# A minibinder against NAD kinase: review of the interface

A proline in a surface loop of NAD kinase is the landmark of this site, and the starting design rests tryptophans against it. Nearby, the target offers a hydrophobic patch on its strands and a helix bearing lysine and arginine. The binder, a 79-residue minibinder, meets these surfaces mainly with its third and fourth helices.

Target sequence: MTAHRNNIYLFYKKNEKILANLSSLHELAEQNGFNIVSTMKEANIIAALGGDGTFLQAVRKSGFRDDCLYAGVTLDEQPSFYCDFNIDEKEKMVEAMTNADIEVRRFPIIEVKVDQNPPFYCLNECTIRSSVIKTLTADVYINDLHFETFRGDGIVIATPTGSTAYNKSINGAVVDPLMDCMQISEIASLNNNTYRTLGSSFILSEQNSLTLRLGSYQNLNPIVGVDNEALNIQQLEKIEVKLHHQKIKTVKLKDNSFWRRVQRTFL

Starting binder sequence: GLEEKKAELFAMIPEDMRDSMRELLDELAEAMKQGASDEEVWQALMEASYDYEAENGLEPNASWIFNAAAKGWQVLKAQ

Backbone model:
Amino acid sequence: MTAHRNNIYLFYKKNEKILANLSSLHELAEQNGFNIVSTMKEANIIAALGGDGTFLQAVRKSGFRDDCLYAGVTLDEQPSFYCDFNIDEKEKMVEAMTNADIEVRRFPIIEVKVDQNPPFYCLNECTIRSSVIKTLTADVYINDLHFETFRGDGIVIATPTGSTAYNKSINGAVVDPLMDCMQISEIASLNNNTYRTLGSSFILSEQNSLTLRLGSYQNLNPIVGVDNEALNIQQLEKIEVKLHHQKIKTVKLKDNSFWRRVQRTFL
Amino acid sequence: GLEEKKAELFAMIPEDMRDSMRELLDELAEAMKQGASDEEVWQALMEASYDYEAENGLEPNASWIFNAAAKGWQVLKAQ
């Protein structure tokens, strides 16, 4: 099958507003030289219809592709960090389709390896928490250095774009997505004669990796958060996290900077 | 061993998924011999569970999808 540079896949969960707009979206695409395709594999552009949560799912289900552009489309007027378009603002979609100088956001992602499995990725964050009342205990390594032994409710490893999500709610810093880094934040850490942690968030550059070793401790069925999903991983012994060398590319509307979106959302 | 890994995988998938999973594992084992990347194999394992949920009108279950893929991966690496 011949690859077509203007192939769009529409990723969505069925609801009445999306279904009511599908015909007009198909017409809009065709009128502007684009083809709506039936599989993600055929697509050069993956358009997520539904907001930030749907955007995260589209990126994950497509496999965090670096050979396509992602576009987020909201269904309501609420602010979004991943969606530059709204389904009711079709003129902006036409402008993006016809603009020869399309601007692109490049979002850092983290690579997460659980035990011996192939790595997976997170666009917002990876979290590790205990599934029971008992605290989580883990040895924390920066590269080969045993940096600390953590005991507490959990650990959050956030991307720069994810710094405004769970990370922010536990007093992590908001980080400019132009920085190639990841932030490690503590959830209710315990500090005593046995367990001593930095006690604050810290930021690692792309040259560093973080390893959590849990296998020496009795952590019962820890929950690994992967963006907006939670994984119950049995017999979790080790998690390795680093900044991934590839980034997620999204279509950017002019004058919609990360900091303008932070201002609109939180201030 | 291999037979233990297979038993663990098949215990966690529906009975009506077992034949397609056996076929997929055979195809992926051959693809690995022909040079398929770890990412390609992993994505295919994940897609099997996604496709089953979609075909049966089920809500996404990320834990099941990941754990089934991980067990499938363990089977392929044990060969």
């Amino acid at each position: 099958m011949t690859a077509h540079r203007n192939n769009i896949y529409l990723f969505y969960k069925k609801n009445e507003k999306i279904l009511a707009n599908l015909s007009s979206l198909h017409e809009l695409a065709e009128q502007n030289g684009f083809n709506i395709v039936s599989t993600m594999k055929e697509a050069n552009i993956i358009a997520a219809l539904g907001g930030d949560g749907t955007f995260l799912q589209a990126v994950r289900k497509s496999g965090f592709r670096d050979d396509c552009l992602y576009a987020g489309v909201t269904l309501d007027e609420q602010p979004s960090f991943y969606c530059d378009f709204n389904i009711d603002e079709k003129e902006k979609m036409v402008e993006a389709m016809t603009n020869a100088d399309i601007e692109v956001r490049r979002f850092p992602i983290i690579e997460v390896k659980v035990d011996q499995n192939p790595p997976f990725y997170c666009l917002n964050e990876c979290t590790i928490r205990s599934s029971v009342i008992k605290t989580l205990t883990a040895d924390v390594y920066i590269n080969d250095l045993h940096f600390e032994t953590f005991r507490g409710d959990g650990i959050v490893i956030a991307t720069p774009t994810g710094s405004t999500a769970y990370n922010k709610s536990i007093n992590g810093a908001v980080v400019d997505p132009l920085m190639d880094c990841m932030q490690i934040s503590e959830i209710a850490s315990l500090n005593n004669n046995t367990y001593r942690t930095l006690g604050s968030s810290f930021i690692l550059s792309e040259q560093n990796s973080l390893t959590l070793r849990l296998g020496s401790y009795q952590n019962l069925n820890p929950i690994v958060g992967v963006d907006n999903e939670a994984l119950n991983i049995q017999q979790l012994e080790k998690i390795e996290v680093k900044l991934h060398h590839q980034k997620i590319k999204t279509v950017k509307l002019k004058d919609n900077s990360f900091w303008r979106r932070v201002q609109r959302t939180f201030l | 061993g291999l037979e233990e890994k297979k038993a663990e995988l098949f215990a966690m998938i529906p009975e009506d998924m077992r034949d397609s999973m056996r076929e997929l594992l055979d195809e992926l084992a051959e693809a690995m011999k022909q040079g398929a990347s770890d990412e390609e194999v992993w994505q295919a394992l994940m897609e099997a569970s996604y496709d089953y949920e979609a075909e049966n009108g089920l809500e996404p279950n990320a834990s099941w999808i990941f754990n089934a893929a991980a067990k499938g991966w363990q089977v392929l690496k044990a060969q």

All structures and effects on binding described here are computed, and none has been tested by experiment. Each variant is made from the incumbent, the best design up to that point, and is compared with it. Swaps are always in the binder.

## Helix 4 and the loop before it

The first variant has arginine in place of Glu59, a loop residue that only grazes the target's Lys13. Computed binding goes down, and the starting design remains the incumbent. The variant cannot be placed reliably on the target, so its contacts offer no explanation, though a positive charge near a lysine may be unfavorable.

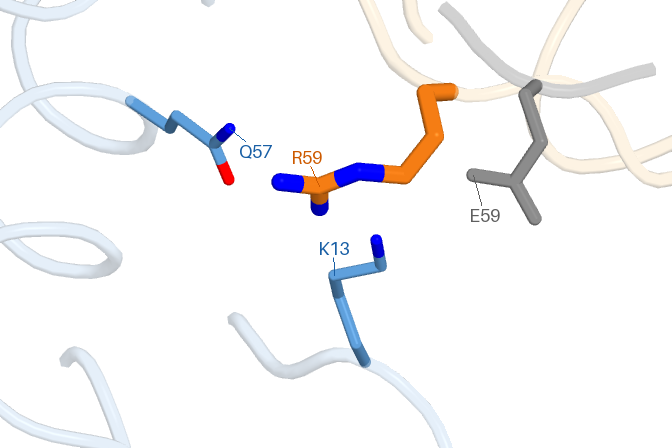
Arginine (orange) in place of Glu59 (gray), with the variant laid onto the earlier design's pose and the target's Lys13 and Gln57 in blue. Throughout, dashed lines are the polar contacts of just the one model drawn; the text goes by what most predictions agree on, which may be fewer bonds.

The next variant pairs glutamate in place of Asn67 with serine in place of Ala70. On helix 4, Asn67 hydrogen-bonds to the backbone of the target's Asn232, while Ala70 just reaches the target's Asn117. Predicted binding is essentially unchanged, and neither swap is kept. Glu67 finds no lasting partner, but Ser70 hydrogen-bonds to Asn117. The gain may offset the loss, or both may matter little.

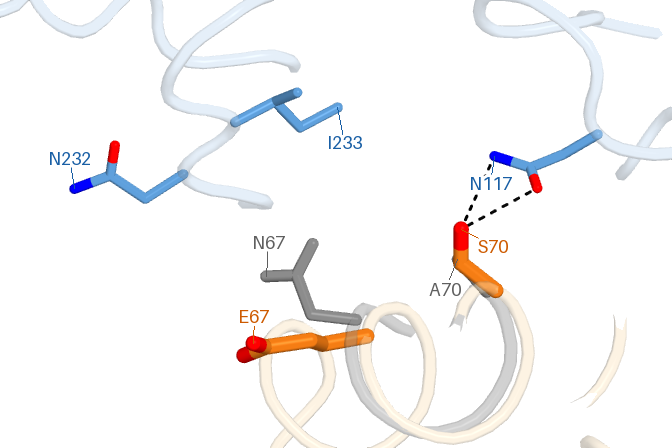
Glutamate in place of Asn67 and serine in place of Ala70, with the target's Asn117, Asn232 and Ile233.

Farther along helix 4, phenylalanine goes in place of Trp73, which lies against the landmark proline, the target's Pro118. Computed binding holds about level, so tryptophan stays. Phe73 covers the same proline, suggesting that a smaller aromatic ring is enough here.

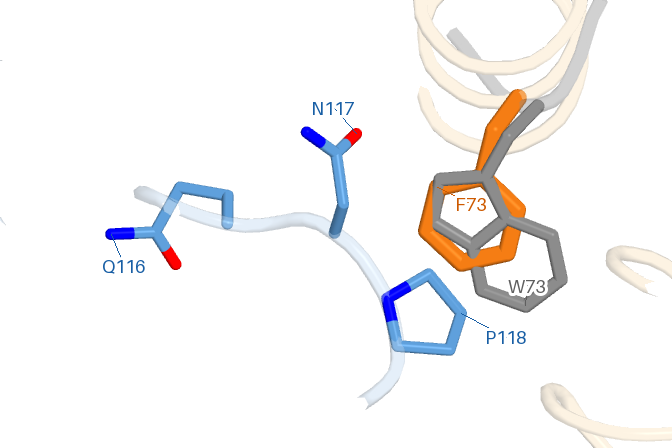
Phenylalanine in place of Trp73, beside the target's Gln116, Asn117 and Pro118.

Near the start of the helix, methionine goes in place of Ser63, which hydrogen-bonds to the backbone of the target's Asn232. This variant is a poorer predicted binder and is set aside. Its position on the target is uncertain. Methionine lacks serine's hydroxyl and may be too long for a spot so close to the target's main chain.

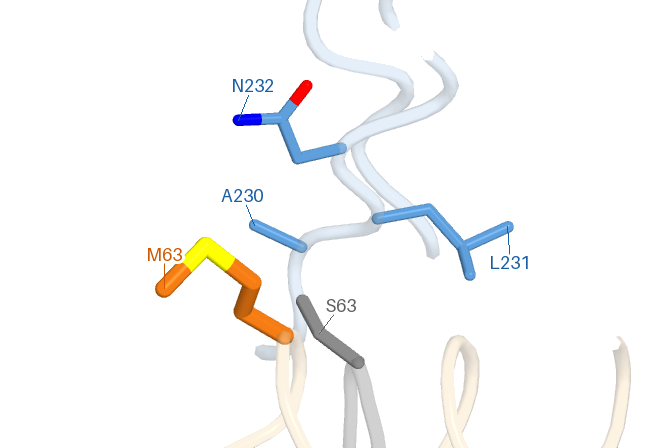
Methionine in place of Ser63, with the target's Ala230, Leu231 and Asn232.

## Helix 4 against the strands

One variant combines phenylalanine in place of Ala62 with tyrosine in place of Phe66. Ala62 touches the target's Glu229, and Phe66 sits among the target's Val114, Phe120, Leu231 and Ile233. Predicted binding is much stronger, and this design becomes the incumbent.

Phe62 spreads across the target's Arg60, Val226, Glu229 and Leu231. Tyr66 gives up Val114 and Ile233 but keeps Phe120 and Leu231, adding a hydrogen bond to the target's Asn117. The new ring at 62 probably buries surface that alanine cannot reach, while tyrosine suits a boundary between hydrophobic and polar residues. Because the swaps come together, this comparison cannot divide the credit.

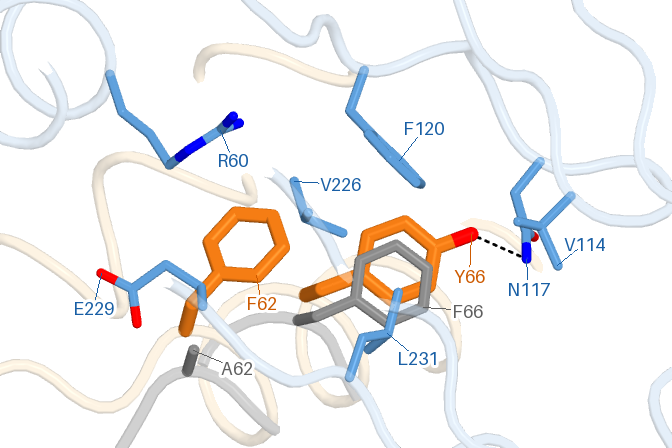
Phenylalanine in place of Ala62 and tyrosine in place of Phe66, among target residues including Arg60, Asn117, Phe120, Val226, Glu229 and Leu231.

On this incumbent, arginine goes in place of Ser63, which now rests against the target's Leu231 as well as bonding to the backbone of its Asn232. Computed binding goes down sharply, and serine is retained. No dependable bound arrangement emerges. As with methionine, crowding by a long side chain is a plausible cause.

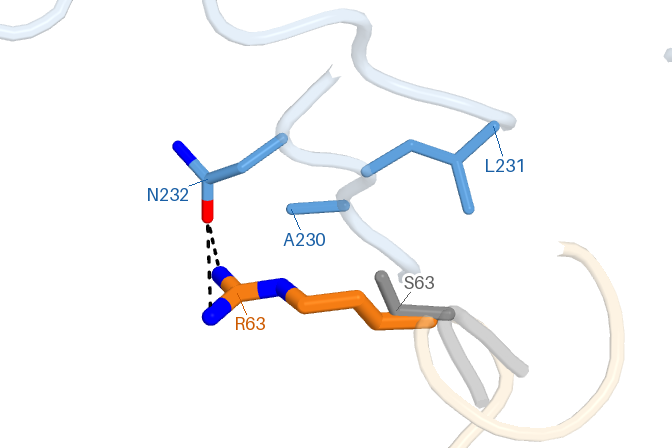
Arginine in place of Ser63, with the target's Ala230, Leu231 and Asn232.

## Around the target's Lys61 and Asn232

On helix 3, aspartate goes in place of Ala54, which has no consistent contact with the target. Predicted binding is improved, and the swap is carried forward. Asp54 forms a salt bridge with the target's Lys61, and the binder's Phe62 also picks up the target's Phe120. Pairing a carboxylate with the lysine's positive charge is the likeliest source of the gain.

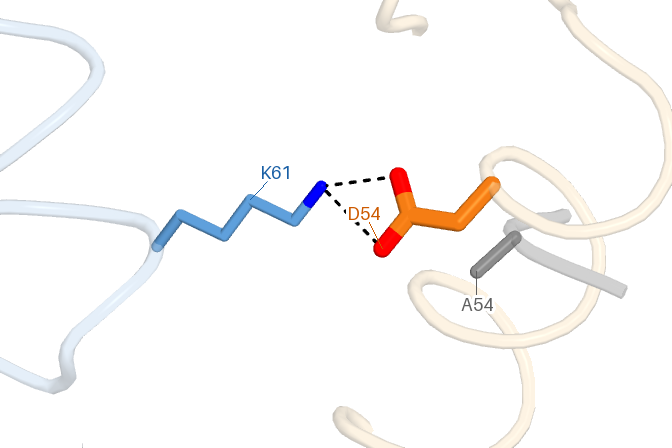
Aspartate in place of Ala54, with the target's Lys61.

The following variant has serine in place of Asp54, the partner of the target's Lys61. It is a poorer predicted binder, so aspartate stays. Ser54 makes no persistent contact. Elsewhere, the binder's Glu47 loses a salt bridge to the target's Lys41, and its Phe62 leaves the target's Phe120. The comparison suggests that a small polar group cannot stand in for the negative charge.

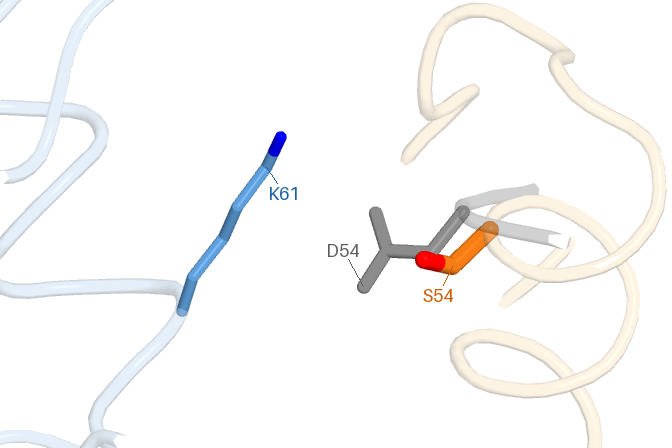
Serine in place of Asp54, with the target's Lys61.

Back on helix 4, glutamate in place of Ser63 comes with glutamine in place of Ala70. Ser63 contacts the target's Leu231 and Asn232 backbone, and Ala70 skims the target's Asn117. Predicted binding is reduced, and the incumbent stands.

Glu63 preserves serine's contacts, and Gln70 leans on Asn117. The binder's Phe62 shifts from the target's Phe120 to Leu231, while the binder's Asn67 loses its hydrogen bond to the Asn232 backbone. The longer side chains may nudge the helix out of place, but neither can be blamed alone.

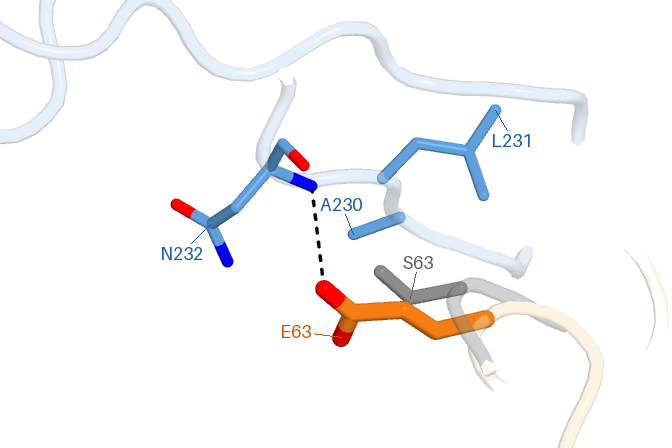
Glutamate in place of Ser63, with the target's Ala230, Leu231 and Asn232.

Another variant puts tryptophan in place of Asp54, again replacing the residue paired with the target's Lys61. Predicted binding is far weaker, and the swap is dropped. Trp54 lies against the target's Phe11, Tyr12 and Lys13. The binder's Asp51 takes over the bridge to Lys61, and its Tyr50 and Phe62 gain contact with the target's Arg60 and Leu231, respectively. These contacts do not explain so large a loss, although the bulky ring may force a less favorable fit.

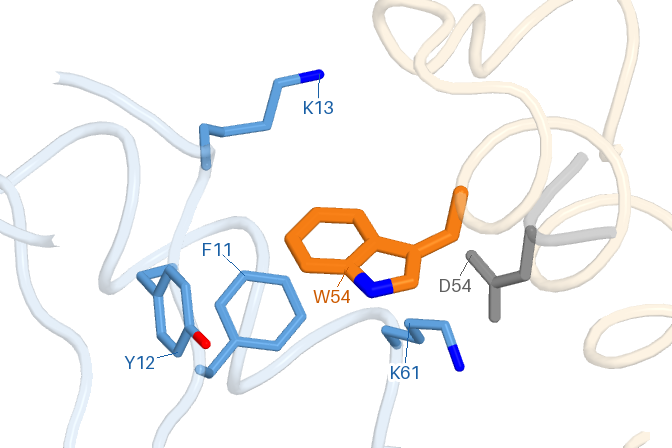
Tryptophan in place of Asp54, with the target's Phe11, Tyr12, Lys13 and Lys61.

## Aromatic contacts at the proline loop

Earlier in helix 3, phenylalanine goes in place of Trp42, which rests on the target's Pro118. The result is a better predicted binder and the new incumbent. Phe42 keeps the proline contact, while the binder's Phe62 loses touch with the target's Phe120. The smaller ring may fit more comfortably, but the contacts alone do not account for the gain.

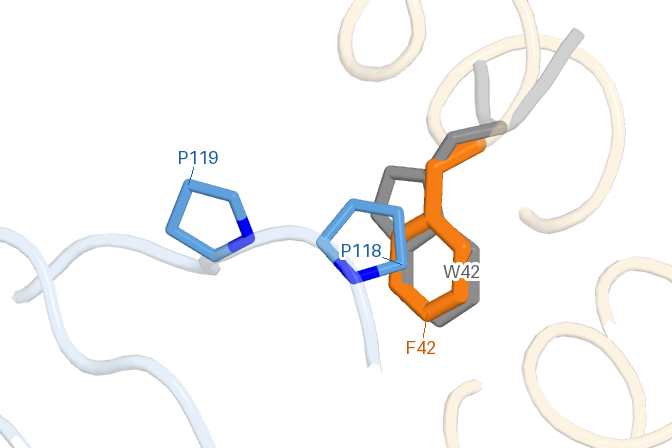
Phenylalanine in place of Trp42, with the target's Pro118 and Pro119.

Next comes histidine in place of Tyr66, which hydrogen-bonds to the target's Asn117 and lies against its Phe120 and Leu231. Computed binding goes down, and tyrosine is kept. His66 holds both hydrophobic neighbors but loses the hydrogen bond, and the binder's Phe62 regains Phe120. Being shorter and more polar, histidine probably serves less well as a link between the hydrophobic patch and Asn117.

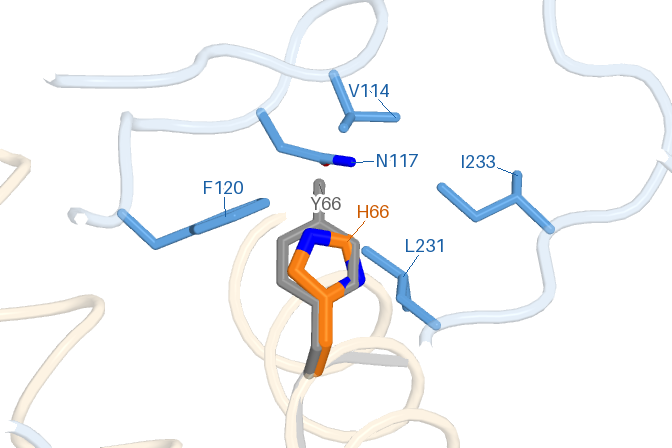
Histidine in place of Tyr66, with the target's Val114, Asn117, Phe120, Leu231 and Ile233.

## Along the target's Gly63 and Pro118 loops

In the middle of helix 3, phenylalanine goes in place of Glu47, which forms a salt bridge with the target's Lys41. Predicted binding is about the same, and glutamate remains. Phe47 settles against the target's Ser62 and Gly63, so new packing may make up for the lost charge pair.

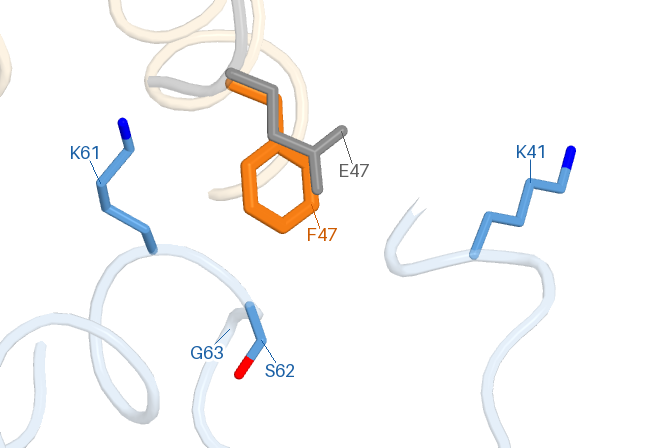
Phenylalanine in place of Glu47, with the target's Lys41, Lys61, Ser62 and Gly63.

Tyrosine in place of Phe42 is then combined with isoleucine in place of Ala70. Phe42 sits on the target's Pro118, and Ala70 lightly touches the target's Asn117. Predicted binding is weaker, and neither swap is adopted. Tyr42 still meets Pro118, while Ile70 presses against both Asn117 and Pro118. The added hydroxyl or the branched side chain could crowd this loop, but their effects cannot be separated.

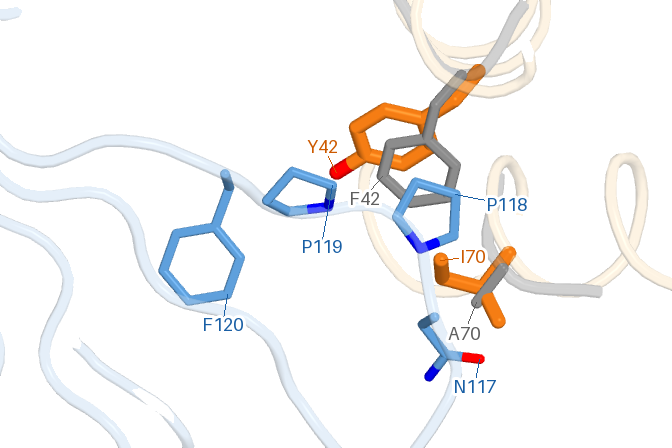
Tyrosine in place of Phe42 and isoleucine in place of Ala70, with the target's Asn117, Pro118, Pro119 and Phe120.

Lysine goes in place of Gln43, a helix 3 residue that brushes the target's Lys61, Ser62 and Gly63. Computed binding scarcely moves, leaving the incumbent as it is. Lys43 hydrogen-bonds to the Gly63 backbone, but the binder's Glu39 now lies close to the target's Glu111. Repulsion between those acids may cancel any benefit.

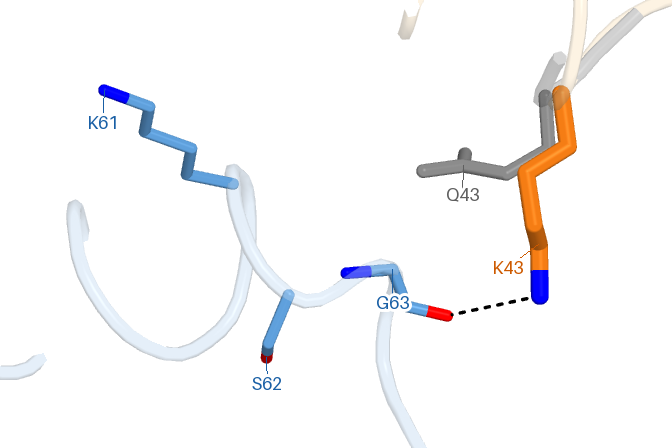
Lysine in place of Gln43, with the target's Lys61, Ser62 and Gly63.

On helix 4, tyrosine goes in place of Trp73, which still covers the target's Pro118. Predicted binding is effectively unchanged, and tryptophan is retained. Tyr73 makes the same contact, as phenylalanine does, so the position appears to accept any of these aromatic rings.

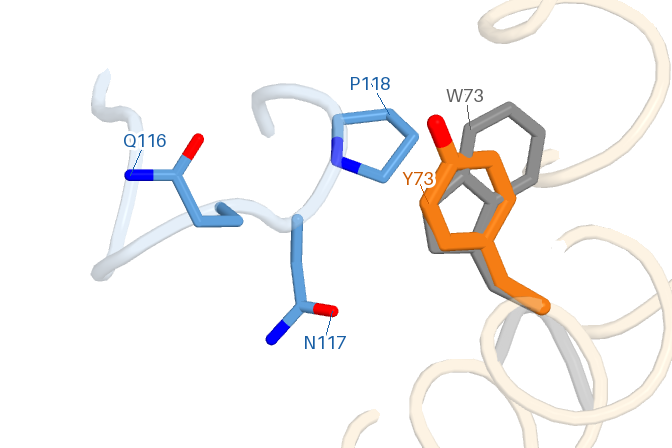
Tyrosine in place of Trp73, with the target's Gln116, Asn117 and Pro118.

Valine goes in place of Ala70, which has only a glancing contact with the target's Asn117. Computed binding stays about where it is, and alanine is kept. Val70 meets Asn117 more fully, but that extra packing seems to contribute little.

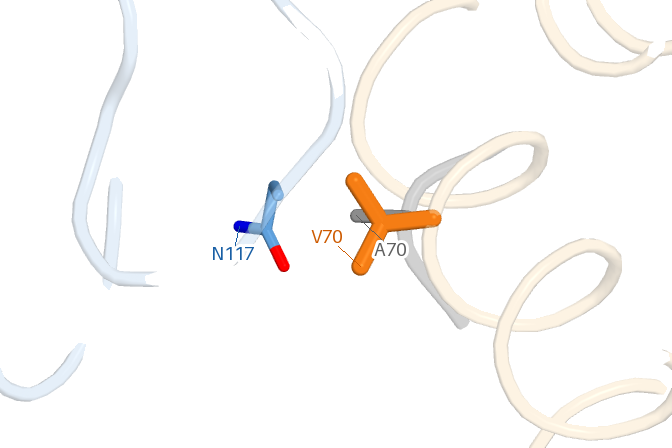
Valine in place of Ala70, with the target's Asn117.

## The interface as a whole

The best design has phenylalanine in place of Trp42, aspartate in place of Ala54, phenylalanine in place of Ala62 and tyrosine in place of Phe66. It is a far better predicted binder than the start, and its interface is modeled with confidence.

Final binder sequence: GLEEKKAELFAMIPEDMRDSMRELLDELAEAMKQGASDEEVFQALMEASYDYEDENGLEPNFSWIYNAAAKGWQVLKAQ

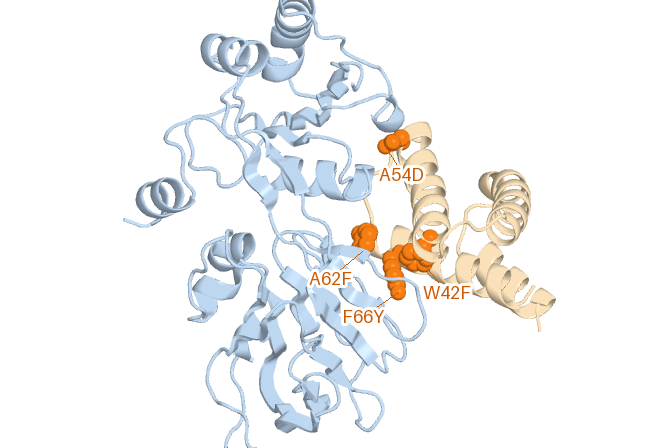
The whole final complex, with the target pale blue, the binder pale orange and the side chains that differ from the start as orange spheres.

On helix 4, the predictions favor an aromatic pair over the target's strands: phenylalanine at 62, reaching the target's Val226 and Leu231, and tyrosine at 66, lying on its Phe120 and Leu231 while bonding to its Asn117. Beside them, the binder's Ser63 and Asn67 hold the backbone of the target's Asn232. Position 63 is best kept small, since every variant with a longer residue there has weaker predicted binding.

On helix 3, they favor aspartate at 54 for the target's Lys61, against which the binder's Tyr50 also rests. Alanine, serine and especially tryptophan fare less well at 54. At the target's Pro118, they prefer phenylalanine to tryptophan at binder position 42 and accept phenylalanine, tyrosine or tryptophan at 73.

Binder positions 43 and 47 tolerate the swaps tried without a predicted gain. Alanine suffices at 70, where glutamine and isoleucine deserve caution, although each appears only alongside another swap. Overall, the predictions favor well-fitted rings and a matched charge over bulk that merely adds contacts.